The target is a bacterial isochorismatase-like domain-containing protein.

Target sequence: MQKQLYYRGEKDAGKVRSWKKKLQEVCKRRNAFHLHQAALLVVDMQHYFLDEDSHAFVPSSPAILPNVSRLVQLFRSAGRPVIFTYFAVKEGEEDPIGRWWGRTVYEGTPESGIVQELQPLAGELVLRKPSYSSFHGTVLEEFLKSRDTRNLVVTGVLTNLCCETAAREAFSCGFDVFVPPDATAAFNEEMHLGSLLNLSYGFATPLTTDELLHSA

Starting minibinder: MTDDERELARLEREFAEALDRAEAYGKANGGTPDADDDPQMVRHFEEFQDYVKLIREARRKLQ

Predicted complex (target, then binder):
Amino acid sequence: MQKQLYYRGEKDAGKVRSWKKKLQEVCKRRNAFHLHQAALLVVDMQHYFLDEDSHAFVPSSPAILPNVSRLVQLFRSAGRPVIFTYFAVKEGEEDPIGRWWGRTVYEGTPESGIVQELQPLAGELVLRKPSYSSFHGTVLEEFLKSRDTRNLVVTGVLTNLCCETAAREAFSCGFDVFVPPDATAAFNEEMHLGSLLNLSYGFATPLTTDELLHSA
Amino acid sequence: MTDDERELARLEREFAEALDRAEAYGKANGGTPDADDDPQMVRHFEEFQDYVKLIREARRKLQ
Repeated sequence: MQKQLYYRGEKDAGKVRSWKKKLQEVCKRRNAFHLHQAALLVVDMQHYFLDEDSHAFVPSSPAILPNVSRLVQLFRSAGRPVIFTYFAVKEGEEDPIGRWWGRTVYEGTPESGIVQELQPLAGELVLRKPSYSSFHGTVLEEFLKSRDTRNLVVTGVLTNLCCETAAREAFSCGFDVFVPPDATAAFNEEMHLGSLLNLSYGFATPLTTDELLHSA
Repeated sequence: MTDDERELARLEREFAEALDRAEAYGKANGGTPDADDDPQMVRHFEEFQDYVKLIREARRKLQ
């Protein structure tokens, strides 16, 4: 699979509009977004995926960073939960991602660190996960329910892997899921849009970052 | 409300309280938490996992 810088941020606003049009054509359900019942999931925005010299660098991930940051600030200002995940394995853990990809991230290494621009605040939930799933083996579902969450916004990387997994699982848990096309990123546009098409068909409402910010 | 429903509600309430305590602790201890290097944050997280296990068990009884 070839990596691609397919999204450069505001320079590509027309592309975001084109994506949204395609996603709306397949989207069966346009759920209303209610910030007062929402939580924000920030998936794997860590050095392993965002540093240019990393084996797993996602070329479009720097461009989504401002949008993720704006959403983080929105949720914090509204007193709503912001949850961060990061991919890392511990010594002796099963590592299916490492077996599939031939490389992994160990807990405590610089690559496992969430990028400085998205520094979690004291008291915000930060979840280590050794796989794609943000829910399996974690407290996430119960945390969200405890905070009266009905809407879950899924952001971060990769659109078609950890983000898609989180969105599909959140749907199965009963949440109304939102996946902003311009606040998620994959290795290339084909995988990004392909994932969003399937998610919009049966799992999630595709609202852009600006739509989420202005619907509050 | 059945005994099983009361047990689930109790566990959910206690979990919410545990989350509140951990949030308050994190805020009091330096603005930017480093849960991996703070033994108390590790204990909070272990408590969360224990409650989630109990909540999932209690939910299964109601299925």

Every structure and change in binding described here is computed, and none has been measured.

If we introduce F15V/E23Q/R56E, predicted binding becomes far looser. In the starting binder, Phe15 of helix 1 rests against target Glu142, Phe143 and Ser146, while Glu23 forms a salt bridge with target Arg147. Arg56, on helix 2, pairs with target Glu142 and hydrogen-bonds to the Thr138 backbone. The mutant, which has no reliable pose, removes a ring, neutralizes one charge and reverses another, and any of these could contribute.

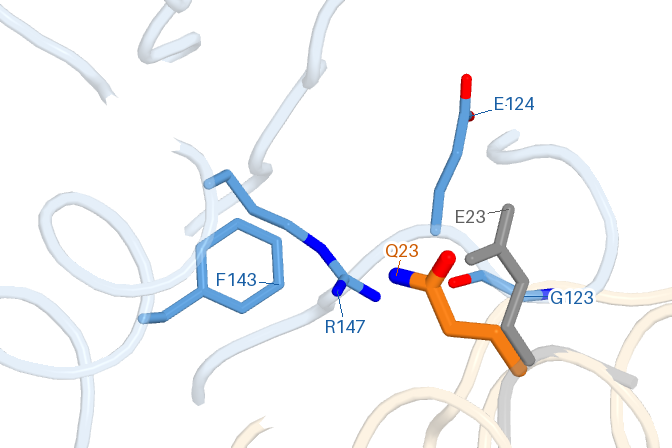
E23Q is laid onto the earlier pose near target Gly123, Glu124, Phe143 and Arg147, with the old side chain gray, the new one orange and target residues blue. These views use one predicted model apiece and draw its polar contacts as dashes; the text counts only contacts that most of the models share.

A16I on the binder sends predicted binding sharply down from the starting design. Ala16, on helix 1, only grazes target Ser146 and Arg147. The mutant cannot be placed with confidence, perhaps because there is no room for a bulky, branched side chain.

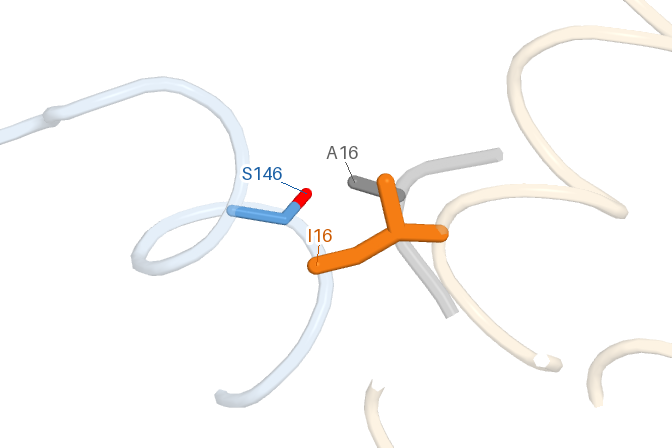
A16I is shown beside target Ser146.

Under L19D, predicted affinity falls steeply. Leu19 of helix 1 lies against target Phe143 and Arg147, and with aspartate no dependable complex emerges. Although a carboxylate could in principle pair with the arginine, it is probably a poor substitute for hydrocarbon beside an aromatic ring.

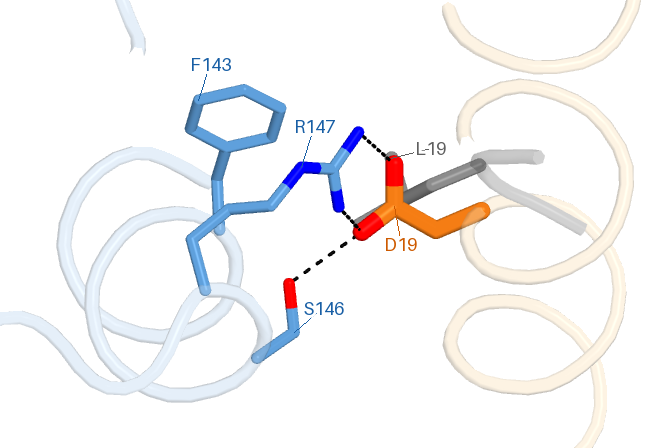
L19D is shown with target Phe143, Ser146 and Arg147.

In the F15V mutant, the modelled interaction is greatly weakened, and the binder's placement becomes uncertain. Valine is presumably too short to cover target Glu142, Phe143 and Ser146 as the ring does. This mutation is thus damaging even without E23Q and R56E.

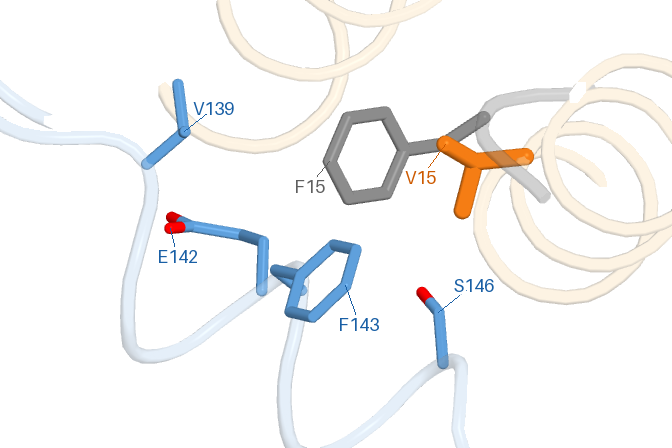
F15V is shown with target Val139, Glu142, Phe143 and Ser146.

Introducing E23P gives much looser predicted binding. The salt bridge to target Arg147 can no longer form, and no convincing pose remains. Proline also lacks the amide hydrogen used in helical hydrogen bonds, so distortion of helix 1 may add to the loss of charge.

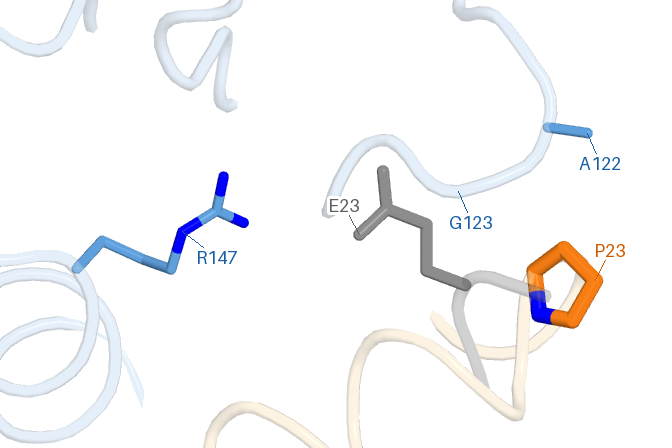
E23P is shown near target Ala122, Gly123 and Arg147.

With F15Y/L19A/V52L on the binder, computed binding is far below that of the starting design. Tyrosine adds a hydroxyl to the ring that meets target Phe143, and alanine removes most of the side chain lying against target Phe143 and Arg147. On helix 2, leucine enlarges Val52, which sits against target Val139 and Glu142. No trustworthy pose results, and the three effects cannot be separated.

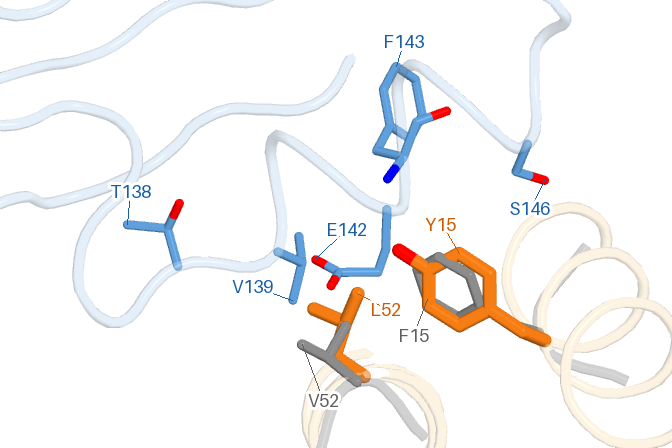
F15Y and V52L are laid onto the earlier pose with target Thr138, Val139, Glu142, Phe143 and Ser146.

Under D20N/F48D/R59P, expected affinity drops heavily, leaving the binding geometry unresolved. The mutations remove the charges behind two salt bridges, from binder Asp20 to target Arg147 and from binder Arg59 to target Glu142. They also put a proline in helix 2 and an acid where Phe48 brushes target Val139. Each is a plausible liability.

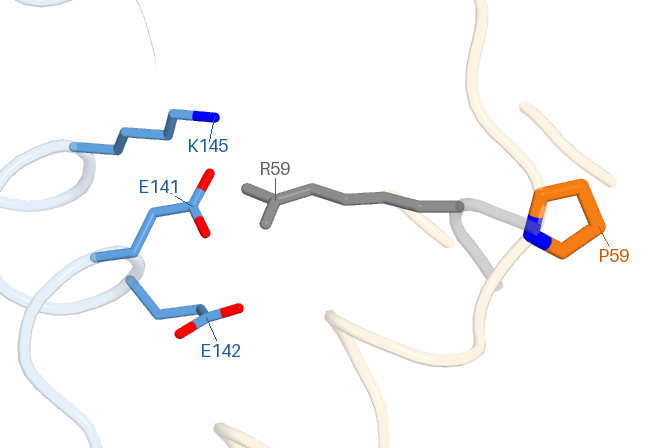
R59P is laid onto the earlier pose beside target Glu141, Glu142 and Lys145.

In the L19F mutant, the predicted interaction is much weaker, with no well-defined pose. Phenylalanine keeps the site beside target Phe143 and Arg147 nonpolar, but it is larger and flatter than leucine. Together with L19D, this suggests that the position is sensitive to shape as well as polarity.

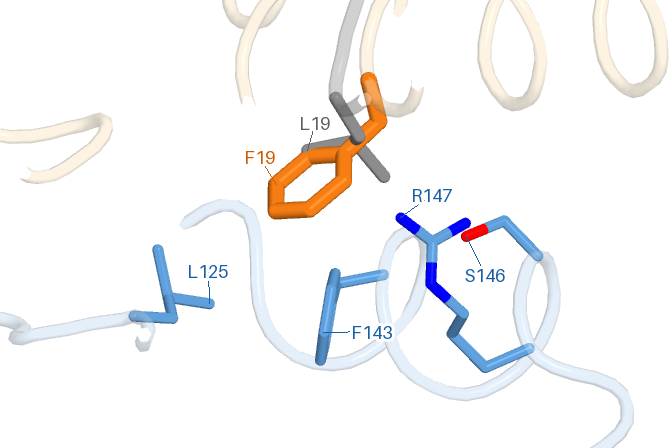
L19F is shown with target Leu125, Phe143, Ser146 and Arg147.

If we introduce P33Q, we see tighter predicted binding. Pro33, in the loop between the binder's helices, has no lasting contact with the target. Gln33 lies against target Glu124 and Leu125, hydrogen-bonds to the Gly123 backbone, and makes main-chain hydrogen bonds with Glu124 and Val126. Replacing proline supplies a backbone NH, which may help the loop pair with this stretch as it enters a strand.

Nearby, binder Gly31 gains a main-chain hydrogen bond with target Gly123, and binder Thr32 settles against target Pro120 and Val126, although binder Phe15 loses its contact with target Phe143. This mutant becomes the best design so far, and P33Q is carried forward.

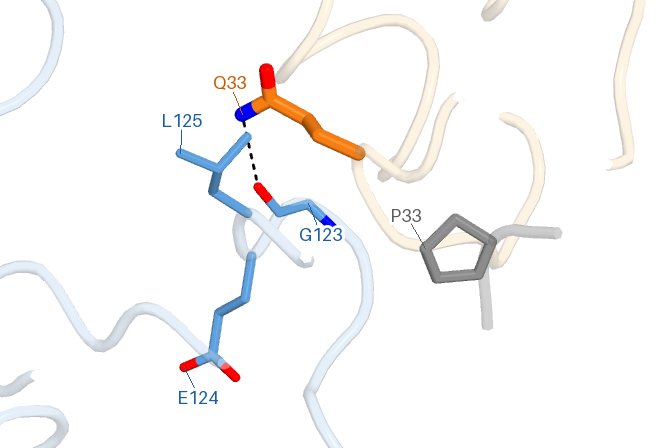
P33Q is shown with target Gly123, Glu124 and Leu125, the old binder laid onto the new pose.

L19D on this binder takes predicted binding far below the best design so far. The altered loop apparently cannot make up for losing leucine's contacts with target Phe143 and Arg147, and the pose is again unreliable.

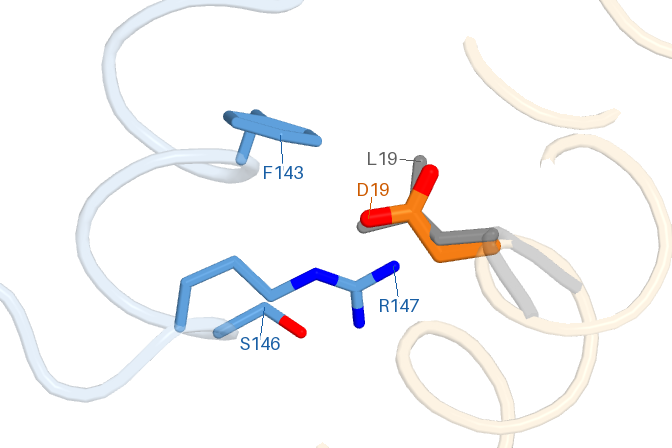
L19D is laid onto the earlier pose with target Phe143, Ser146 and Arg147.

Under A22R/D37R/F48L, predicted affinity goes up. Ala22 of helix 1 has no persistent target contact, whereas the longer Arg22 hydrogen-bonds to the backbone of target Gly123. Loop position 37 has no regular partner before or after, and Leu48 skims target Val139 as Phe48 does. Binder Phe15 regains target Phe143, while binder Thr32 loses its packing and Gln33 its bond to target Gly123. The Arg22 bond is a plausible source of the gain, but no mutant isolates it. All three mutations join P33Q in the best design so far.

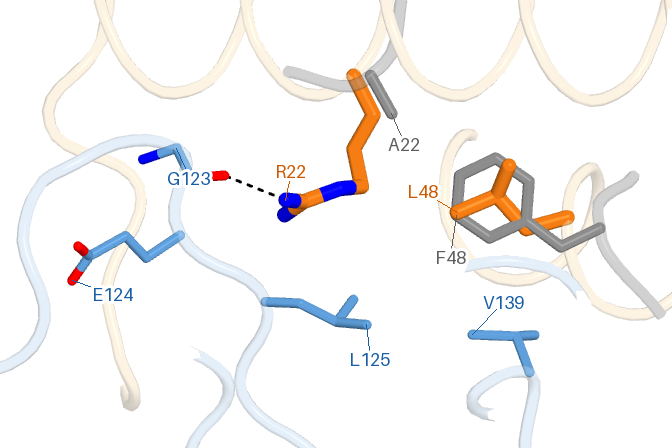
A22R and F48L are shown with target Gly123, Glu124, Leu125 and Val139.

In the F15H mutant, the computed interaction is severely weakened, and no credible complex forms. Histidine retains a flat ring, but a smaller and more polar one, which probably covers target Glu142, Phe143 and Ser146 less well.

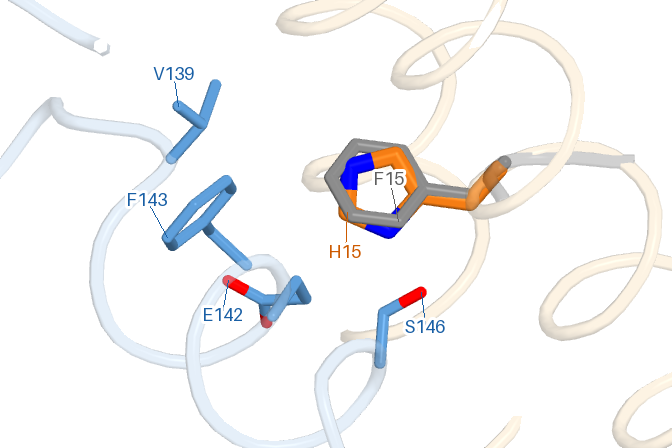
F15H is laid onto the earlier pose with target Val139, Glu142, Phe143 and Ser146.

Introducing G31L gives tighter predicted binding. In the best design so far, loop residue Gly31 makes only glancing contact with target Leu121, Ala122 and Gly123. Leu31 forms a main-chain hydrogen bond with Gly123, and binder Thr32 recovers its packing against target Pro120. The leucine side chain shows no target packing of its own, so the benefit may come from restricting a flexible backbone. G31L is kept.

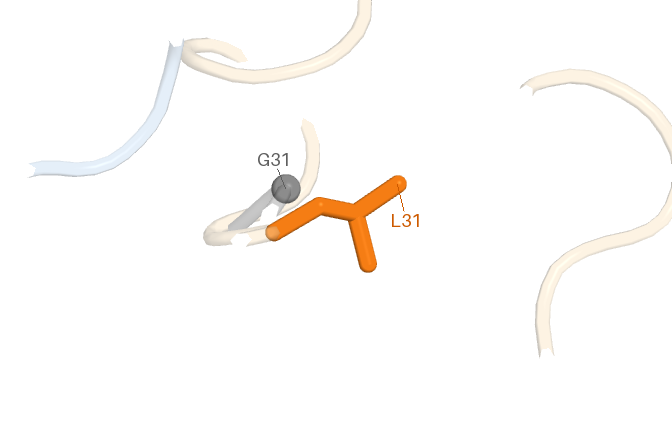
G31L is shown with no target residue near enough to be drawn.

F15I/E23T/I55N on the binder brings predicted binding far below the best design so far. Ile15 still meets target Glu142, but not Phe143 or Ser146. Thr23 only brushes target Gly123 and Arg147, without the salt bridge, and Asn55 on helix 2 scarcely reaches target Glu142, against which Ile55 rests. Binder Leu19 also loses target Arg147, and binder Arg22 loses target Gly123 and Leu125, though binder Thr32 gains target Leu121. The losses span both helices and cannot be assigned to one mutation.

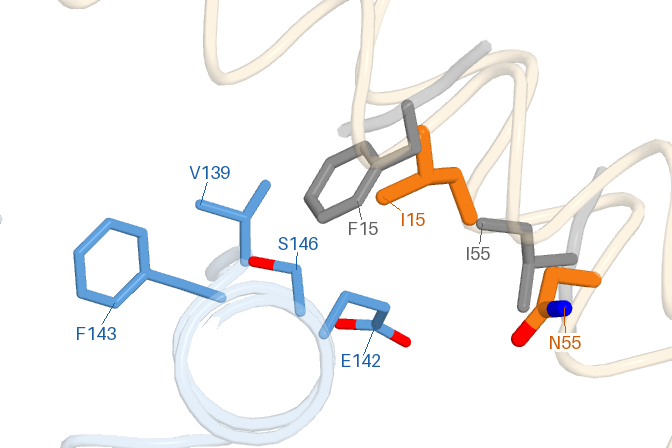
F15I and I55N are shown with target Val139, Glu142, Phe143 and Ser146.

Under F15H, now in the design carrying Leu31, expected affinity falls a long way. The binder again has no assured placement, suggesting that the loop contacts do not replace phenylalanine's fit against target Glu142, Phe143 and Ser146.

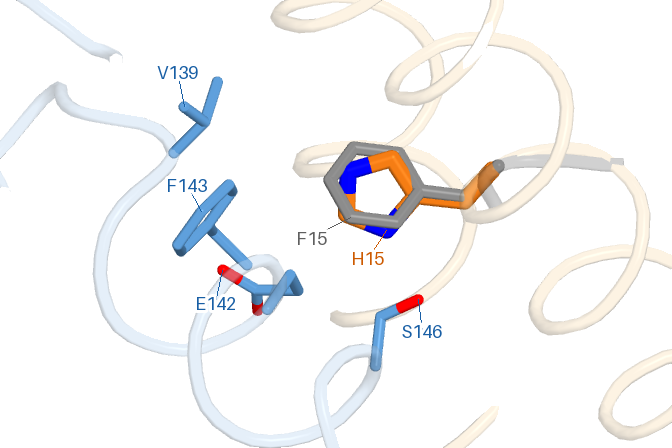
F15H is overlaid on the earlier pose beside target Val139, Glu142, Phe143 and Ser146.

The best design overall carries A22R/G31L/P33Q/D37R/F48L. It has a confidently modelled interface and is predicted to bind far better than the starting design.

Final sequence: MTDDERELARLEREFAEALDRREAYGKANGLTQDADRDPQMVRHFEELQDYVKLIREARRKLQ

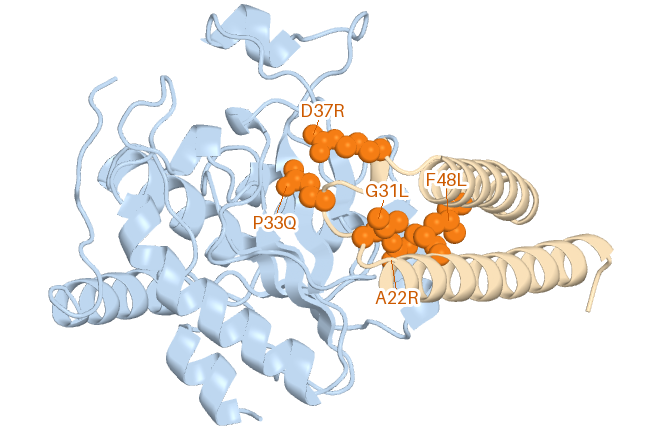
The whole final complex shows the target in pale blue and the binder in pale orange, with side chains that differ from the start as orange spheres.

Against this target, the predictions favor a closely fitted nonpolar patch on the helix bearing Glu142, Phe143, Ser146 and Arg147. The binder supplies it with phenylalanine at 15, leucine at 19 and a small alanine at 16. Around the patch, binder Asp20 and Glu23 pair with target Arg147, binder Arg56 and Arg59 pair with target Glu142, and binder Val52 and Ile55 add aliphatic packing, though the separate worth of these contacts is less certain.

The predictions also favor hydrogen bonds to the target's backbone, with glutamine preferred to proline at binder position 33 and leucine to glycine at 31. In the final model, binder Arg22 and Leu31 bond to target Gly123. Gln33 has by then changed partners, bonding to the backbone of target Ser112 and Ile114 and lying against Tyr86, Gly113, Ile114 and Val126, so its exact contacts deserve caution. The changes to avoid in the binder are a smaller or more polar residue at 15, bulk at 16, an acid or an aromatic ring at 19, and proline at 23.